# Substitutions at the interface of a nanobody and small archaeal modifier protein 3

The target is small archaeal modifier protein 3 from Methanosarcinales, a ubiquitin-like protein. Its binding site is a largely hydrophobic face of the β-sheet, bordered by loops, charged helical residues and the C-terminal tail.

Target sequence: MATVTVKLFANLREQAGKAKIEADGHDLKEVLNWLIEKHDGLEELIFDSKGLHPFIHVMVNGISVKDKDGLETILNDGDEIALFPPVSGG

Starting nanobody (VHH): EVQLVESGGGLVQPGGSLTLSCAASGFTVSNYIMAWYRQAPGKKRELVAAIEPEGDFYYMDSVKGRFTISRDNAKNSVYLQMNSLRAEDTAVYYCARLTSDGDDTISWGQGTLVTVSS

In silico complex, binder last:
Amino acid sequence: MATVTVKLFANLREQAGKAKIEADGHDLKEVLNWLIEKHDGLEELIFDSKGLHPFIHVMVNGISVKDKDGLETILNDGDEIALFPPVSGG
Amino acid sequence: EVQLVESGGGLVQPGGSLTLSCAASGFTVSNYIMAWYRQAPGKKRELVAAIEPEGDFYYMDSVKGRFTISRDNAKNSVYLQMNSLRAEDTAVYYCARLTSDGDDTISWGQGTLVTVSS
Repeated sequence: MATVTVKLFANLREQAGKAKIEADGHDLKEVLNWLIEKHDGLEELIFDSKGLHPFIHVMVNGISVKDKDGLETILNDGDEIALFPPVSGG
Repeated sequence: EVQLVESGGGLVQPGGSLTLSCAASGFTVSNYIMAWYRQAPGKKRELVAAIEPEGDFYYMDSVKGRFTISRDNAKNSVYLQMNSLRAEDTAVYYCARLTSDGDDTISWGQGTLVTVSS
């Protein structure tokens, strides 16, 4: 269980009403599930029917989770998660 | 055709400064999240800084206070001002456009090499 910072950009920030959220979780999946439970409207921006939305960019300490273990990426205390949605029109 | 052309890399001593430039064509930079990534030998490419259309910024913790991302809409260009450079900043730096296109979610430039060596 790690304490991490989640940074939200663009429409994710607007939907959550916050740019920066502290969360606890063992892995990325736990943190993102907690995030969508606490903030209405984030689920459909972060996930699709198959898992993590392919158009969202998720970075852990600047490294794309596509280059790690995806949703099963293990988190450490002080990690920073950045969520960048694609700019509209896609 | 989307193109991103980086320039401004080079050899610099620790503590020095460089400005990287990214000239974009085929799209308007102010409509997209634009970013700088870097990749050191044997390491994965990592996000260094990003700028949103509405002007908010991201910086990785190790570069906060030293690097500044900016954009010039008239030149359709994005910049990375790098100050107080350290050996660990040595990498190929890539300009990137974040996109919502299907399987290709990031457009990349070819990169510009920054070497910080005493």

All structures and binding effects described here are predicted by computation; none is measured. Numbering runs sequentially along each chain and follows no antibody scheme.

In the starting complex, target Phe84 is surrounded by binder Ile33 in CDR1, Leu47 in the framework, Ala50 and Tyr58 in CDR2, and Leu98 in CDR3. Acidic CDR2 residues face target Arg13, while CDR3 covers target Phe55 and His57. Each step modifies the best design so far, called the baseline, and is compared with it.

## 1. Glu52 to Asp and Asp56 to Tyr

Changing Glu52 to Asp and Asp56 to Tyr in CDR2 is predicted to strengthen binding greatly. The shorter Asp52 retains contact with target Phe9, a hydrogen bond to the Ala10 backbone and a salt bridge with Arg13. Position 56 trades its own salt bridge for packing against target Phe9, Arg13 and Ala19. An aromatic ring may cover this surface better while relieving crowded negative charge, although neither substitution is tested alone. Both are carried forward.

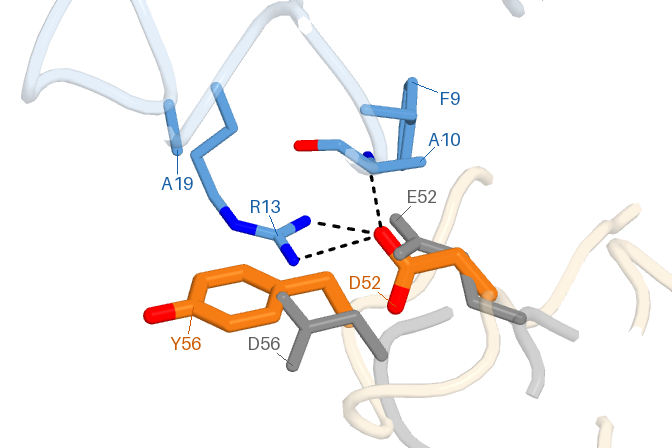
Glu52 to Asp and Asp56 to Tyr, with old side chains gray, new ones orange, and target Phe9, Ala10, Arg13 and Ala19 blue. Dashes in these pictures mark polar contacts in a single prediction; a bond that most other predictions lack is treated as absent in the text.

## 2. Asn31 to Ser, Glu54 to Gln and Leu98 to Phe

With Asn31 to Ser, Glu54 to Gln and Leu98 to Phe, one in each CDR, the nanobody is more likely to bind, by the model. Ser31 still meets target Gly89, and Phe98 still meets target His57 and Phe84. Gln54 rests against target Ala10 and removes a negative charge near target Glu14, which may help even though binder positions 52 and 54 lose their salt bridges here. All three enter the baseline, their separate contributions unresolved.

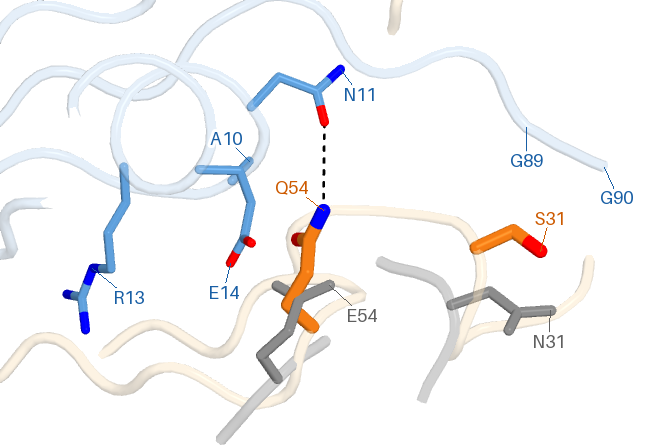
Glu54 to Gln and Asn31 to Ser, with target Ala10, Arg13, Glu14 and Gly89.

## 3. Asp101 to Pro

Substituting Asp101 to Pro in CDR3 weakens predicted binding sharply. The aspartate only grazes target Phe55, whereas proline lies against target Pro86 and Val87. Elsewhere, packing with target Met59 and Ala10 is reduced, suggesting that the constrained loop shifts the whole fit. Asp101 stays.

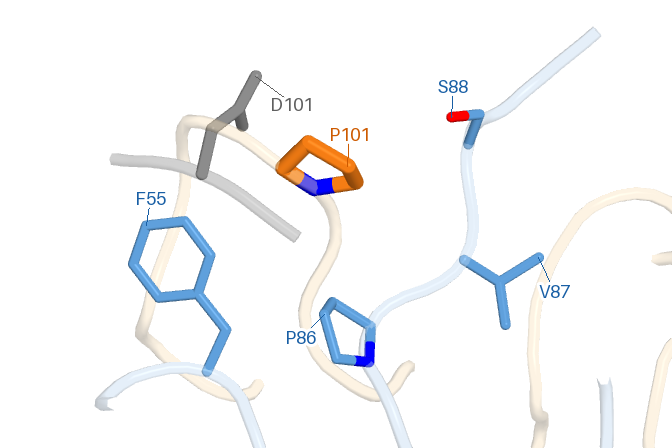
Asp101 to Pro near target Phe55, Pro86 and Val87, with the old binder superimposed on the new pose.

## 4. Gln54 to Asp, Tyr56 to Asp and Phe57 to Thr

The model finds binding far less likely after Gln54 to Asp, Tyr56 to Asp and Phe57 to Thr in CDR2. Asp54 brings negative charge close to target Glu14. Asp56 forms a salt bridge with target Arg13 but gives up the tyrosine's packing there and its hydrogen bond to target Glu14. Position 57 remains peripheral. Repulsion and lost aromatic coverage plausibly outweigh the ion pair, and the baseline stands.

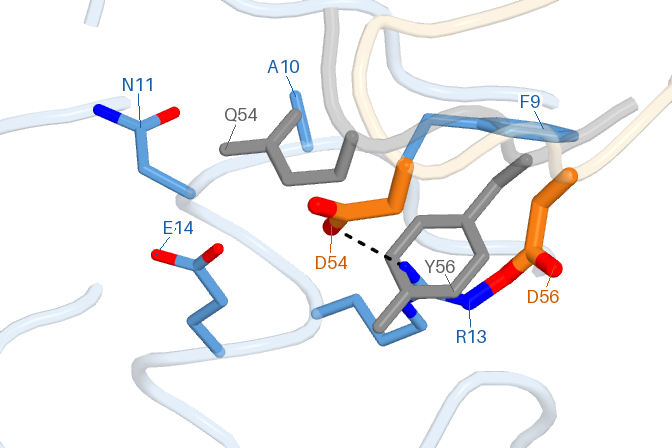
Tyr56 to Asp and Gln54 to Asp, with target Phe9, Ala10, Arg13 and Glu14.

## 5. Gly102 to Leu

Gly102 to Leu in CDR3 is predicted to weaken binding. Glycine hardly reaches target Phe55, while leucine contacts both it and target Pro54. Binder Ser100 gains contact with that ring as Thr105 loses it, so the added bulk may rearrange a loop that already fits. Glycine is retained.

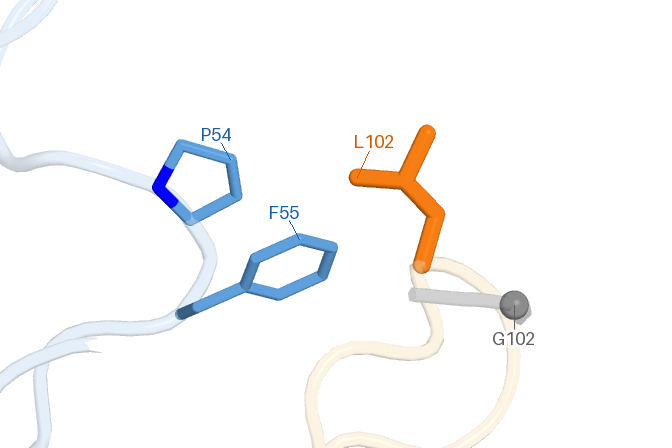
Gly102 to Leu beside target Pro54 and Phe55.

## 6. Phe98 to His

Phe98 to His in CDR3 is predicted to strengthen binding. Either ring lies against target His57 and Phe84, and binder Asp52 and Gln54 lose packing with target Ala10, so the contacts do not explain the gain. A smaller, more polar ring may suit the neighbourhood of the target histidine. His98 joins the baseline.

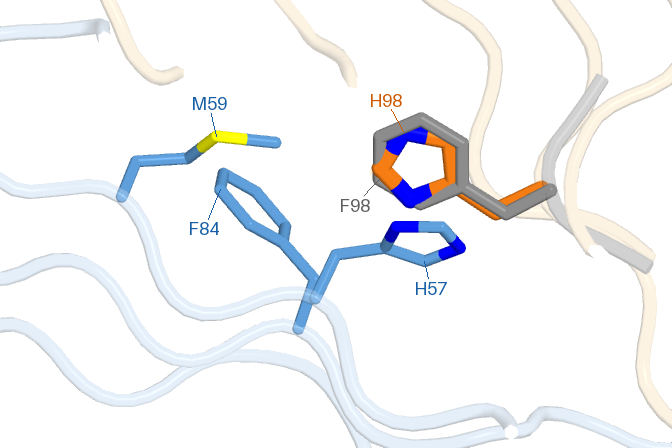
Phe98 to His, with target His57, Met59 and Phe84.

## 7. Tyr58 to Leu, Asp101 to Leu and Gly102 to Val

Together, Tyr58 to Leu, Asp101 to Leu and Gly102 to Val make modelled binding much weaker. Leu58 still reaches target Phe9 and Phe84 but misses Ala82, and both CDR3 positions remain at the fringe of target Phe55. Binder Asp52 also loses its hydrogen bond to target Ala10. Poorer coverage of the sheet may contribute, though the effects cannot be separated. None is kept.

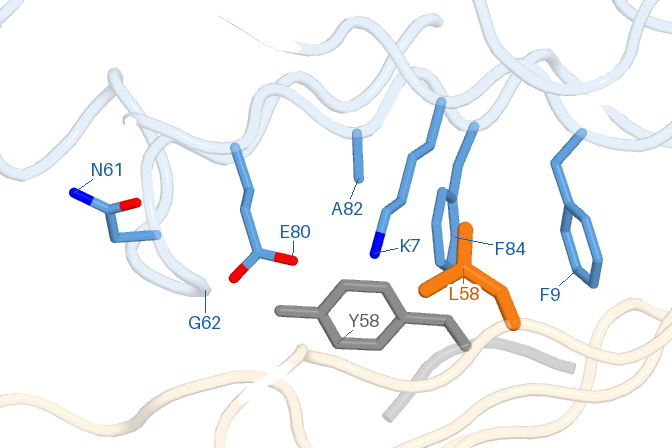
Tyr58 to Leu, with target Phe9, Ala82 and Phe84.

## 8. Phe57 to Leu and Tyr59 to Asp

A design carrying Phe57 to Leu and Tyr59 to Asp is less likely to bind, by the model. These CDR2 positions only brush target Phe9 and Glu80, respectively, before and after, with Asp59 also approaching target Lys7. Such marginal contacts explain little; the rings may instead support the nanobody's own structure. Both aromatic residues stay.

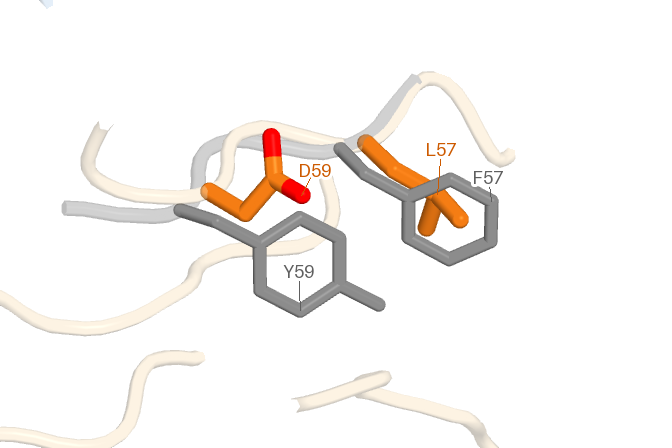
Tyr59 to Asp and Phe57 to Leu, with no target residue near enough to draw.

## 9. Ser31 to Thr, Asp52 to Phe and Tyr59 to Lys

Predicted binding falls steeply with Ser31 to Thr, Asp52 to Phe and Tyr59 to Lys. In the current baseline, Asp52 bonds to the backbone of target Ala10 and again pairs with Arg13. Phenylalanine can do neither, and instead meets target Phe9 and Phe84. Thr31 loosens from target Gly89, and Lys59 has no lasting partner. The lost polar anchor is a plausible cause, and the set is rejected.

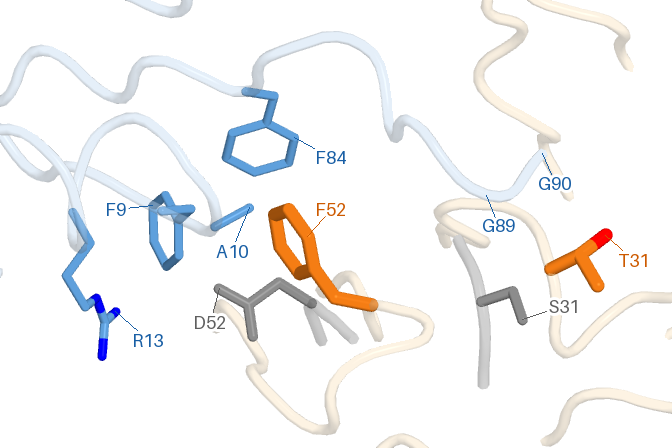
Asp52 to Phe and Ser31 to Thr, with target Phe9, Ala10, Arg13, Phe84 and Gly89.

## 10. Thr105 to Val

Thr105 to Val in CDR3 leaves the nanobody far less likely to bind, by the model. Threonine sits against target Phe55 while its backbone hydrogen-bonds to target His57. The variant cannot be placed reliably, so its contacts are unknown. Because valine is similar in size, the hydroxyl may matter, perhaps by organizing the loop. Thr105 remains.

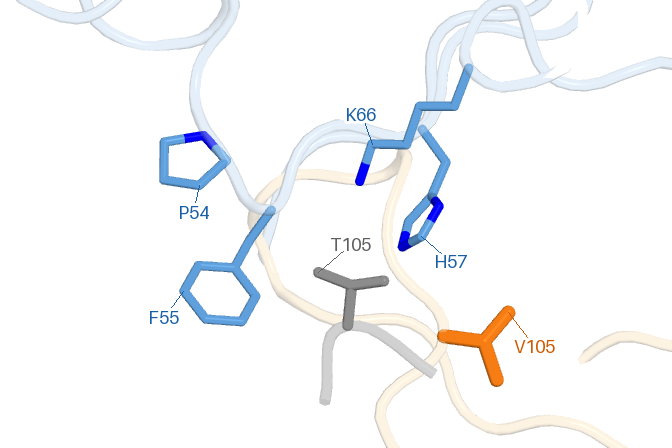
Thr105 to Val near target Phe55 and His57, with the variant superimposed on the earlier design's pose.

## 11. Ile33 to Trp, Pro53 to Met and Ser100 to Ile

Combining Ile33 to Trp, Pro53 to Met and Ser100 to Ile is expected to weaken binding greatly. The original residues converge on target Val87: Ile33 contacts it along with target Phe84, Pro53 skims it, and Ser100 hydrogen-bonds to its backbone. The larger replacements may crowd the target's tail, but no dependable complex emerges to show this. The baseline is unchanged.

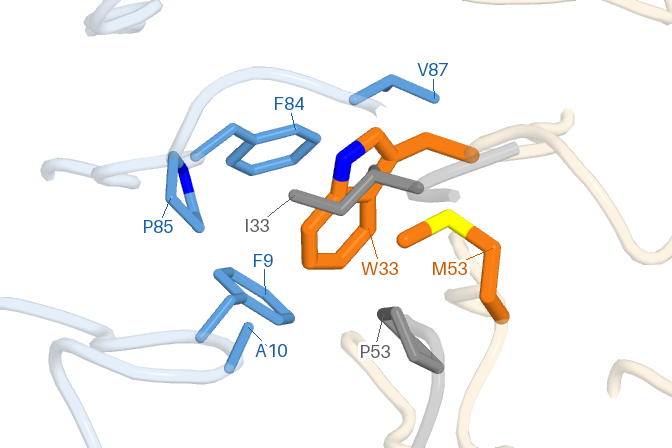
Ile33 to Trp and Pro53 to Met, with target Phe9, Phe84 and Val87.

## 12. Ile106 to Asn

Binding becomes less likely in the model with Ile106 to Asn in CDR3. Isoleucine leans on target His57, whereas asparagine makes no persistent contact. Binder Thr105 also leaves target Phe55, and Ser100 loses its hydrogen bond to the tail, suggesting that a hydrophobic residue here helps seat the loop. Ile106 is kept.

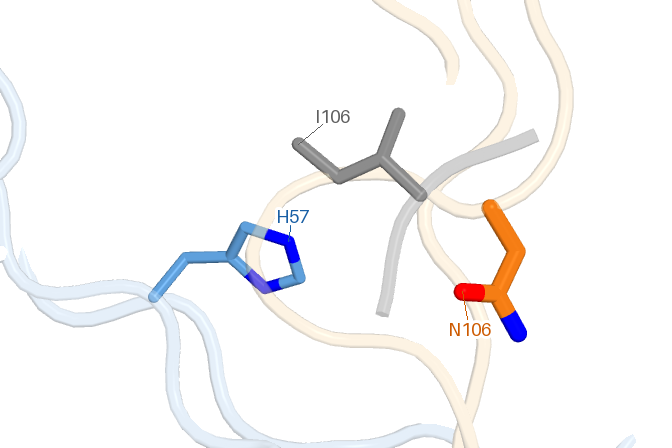
Ile106 to Asn beside target His57.

## 13. Pro53 to Ala

Pro53 to Ala in CDR2 brings a large predicted loss of binding. A glancing contact with target Val87 disappears, as does the baseline's hydrogen bond from binder Gln54 to target Glu14. These changes seem small for the effect, so proline may chiefly hold CDR2 in shape. It stays in the baseline.

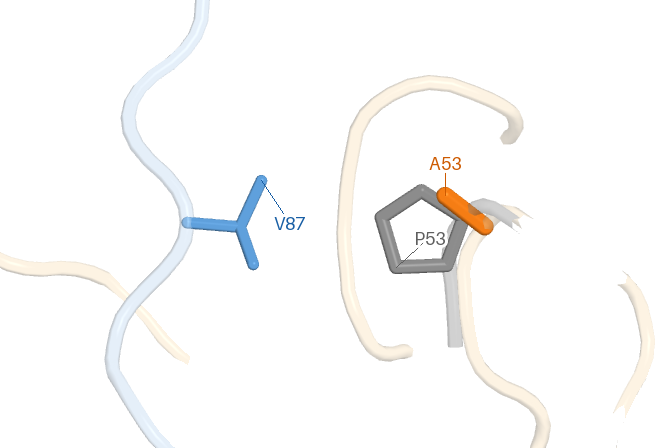
Pro53 to Ala beside target Val87.

## 14. Ser100 to Trp, Asp101 to Tyr and Gly102 to Leu

The CDR3 substitutions Ser100 to Trp, Asp101 to Tyr and Gly102 to Leu are predicted to weaken binding substantially. Trp100 preserves the hydrogen bond to target Val87 and adds packing with target Phe55 and Pro86. Tyr101 stays marginal, and Leu102 meets target Pro54 and Phe55. The added contacts do not account for the result, although Leu102 is also unfavorable alone in step 5. None is adopted.

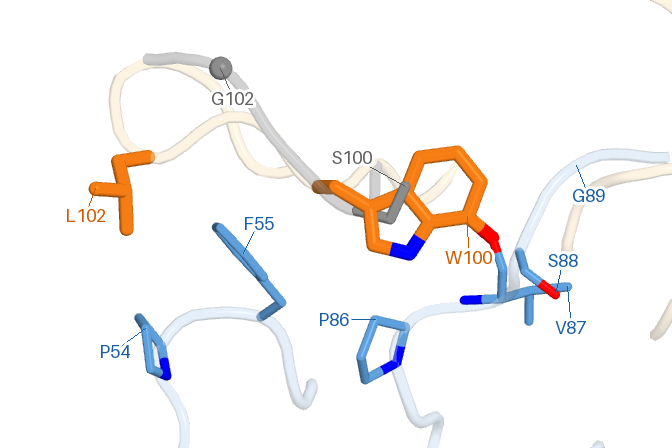
Ser100 to Trp and Gly102 to Leu, with target Pro54, Phe55, Pro86 and Val87.

## 15. Ala50 to Gln and Asp52 to Glu

By the model, Ala50 to Gln with Asp52 to Glu makes binding far less likely. Ala50 normally abuts target Phe84, and Asp52 engages target Ala10 and Arg13; the variant has no trustworthy placement. Since Glu52 makes those same polar contacts in the starting design, crowding by Gln50 is the likelier, though unproven, cause. Neither is retained.

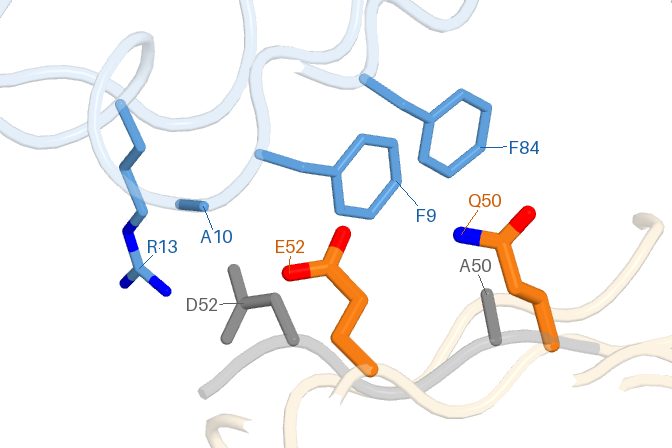
Asp52 to Glu and Ala50 to Gln, with target Phe9, Ala10, Arg13 and Phe84.

## 16. Tyr59 to Pro

Computed binding is much weaker after Tyr59 to Pro in CDR2. Both residues lie at the margin near target Glu80, but with proline the adjacent binder Tyr58 loses contact with target Ala82 and Phe84. Proline restricts the backbone and lacks an amide hydrogen, so it may distort the strand presenting Tyr58. Tyr59 stays.

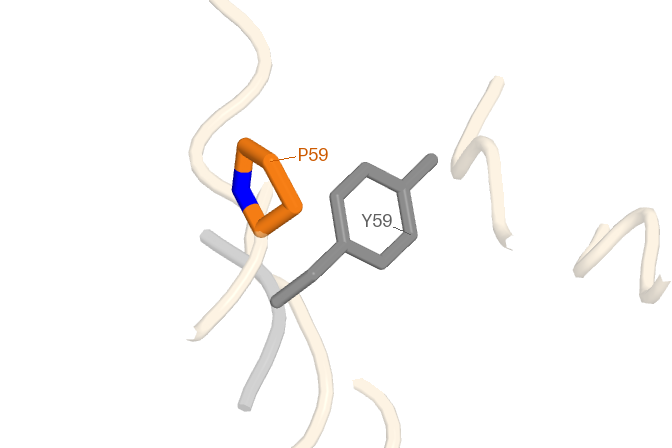
Tyr59 to Pro, with no target residue within drawing distance.

## 17. Tyr58 to Ser

Tyr58 to Ser in CDR2 is predicted to weaken binding severely. Serine keeps contact with target Phe9 and hydrogen-bonds to target Lys7, but no longer reaches target Ala82 or Phe84. In agreement with step 7, this position appears to need a broad ring across the sheet. Tyr58 is retained.

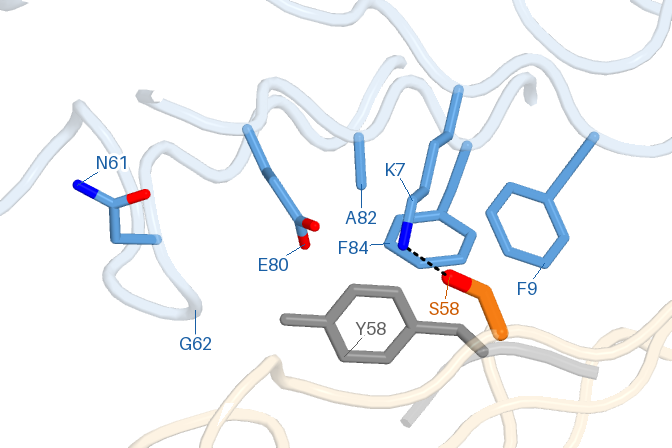
Tyr58 to Ser, with target Lys7, Phe9, Ala82 and Phe84.

## The resulting design and the preferences of the site

The best design is that of step 6, which is predicted to bind far more strongly than the start. It carries Asn31 to Ser, Glu52 to Asp, Glu54 to Gln, Asp56 to Tyr and Leu98 to His.

Final sequence: EVQLVESGGGLVQPGGSLTLSCAASGFTVSSYIMAWYRQAPGKKRELVAAIDPQGYFYYMDSVKGRFTISRDNAKNSVYLQMNSLRAEDTAVYYCARHTSDGDDTISWGQGTLVTVSS

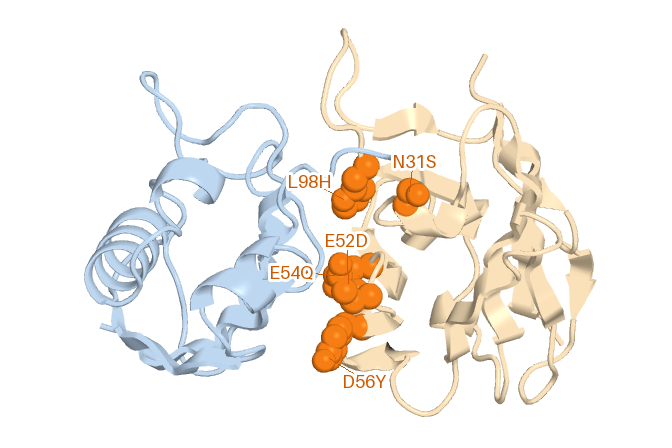
The final complex, with the target pale blue, the binder pale orange and side chains that differ from the start as orange spheres.

The predictions favor a close fit around target Phe84, supplied by binder Ile33, Leu47, a small Ala50, an aromatic Tyr58 and His98, which outperforms phenylalanine. Beside the target's helix, they favor a single acid at binder position 52 for target Ala10 and Arg13, a neutral Gln54 facing target Glu14, and Tyr56 lying along the arginine, although these preferences come from combined substitutions. In CDR3, Thr105 and Ile106 hold the patch formed by target Phe55 and His57, while Ser100 bonds to the tail.

The predictions disfavor extra acids in CDR2, bulky or rigid replacements at binder positions 100 to 102, and valine in place of Thr105. They also favor preserving binder Pro53, Tyr59 and Gly102, which scarcely contact the target but may maintain the shape that lets their neighbours do so.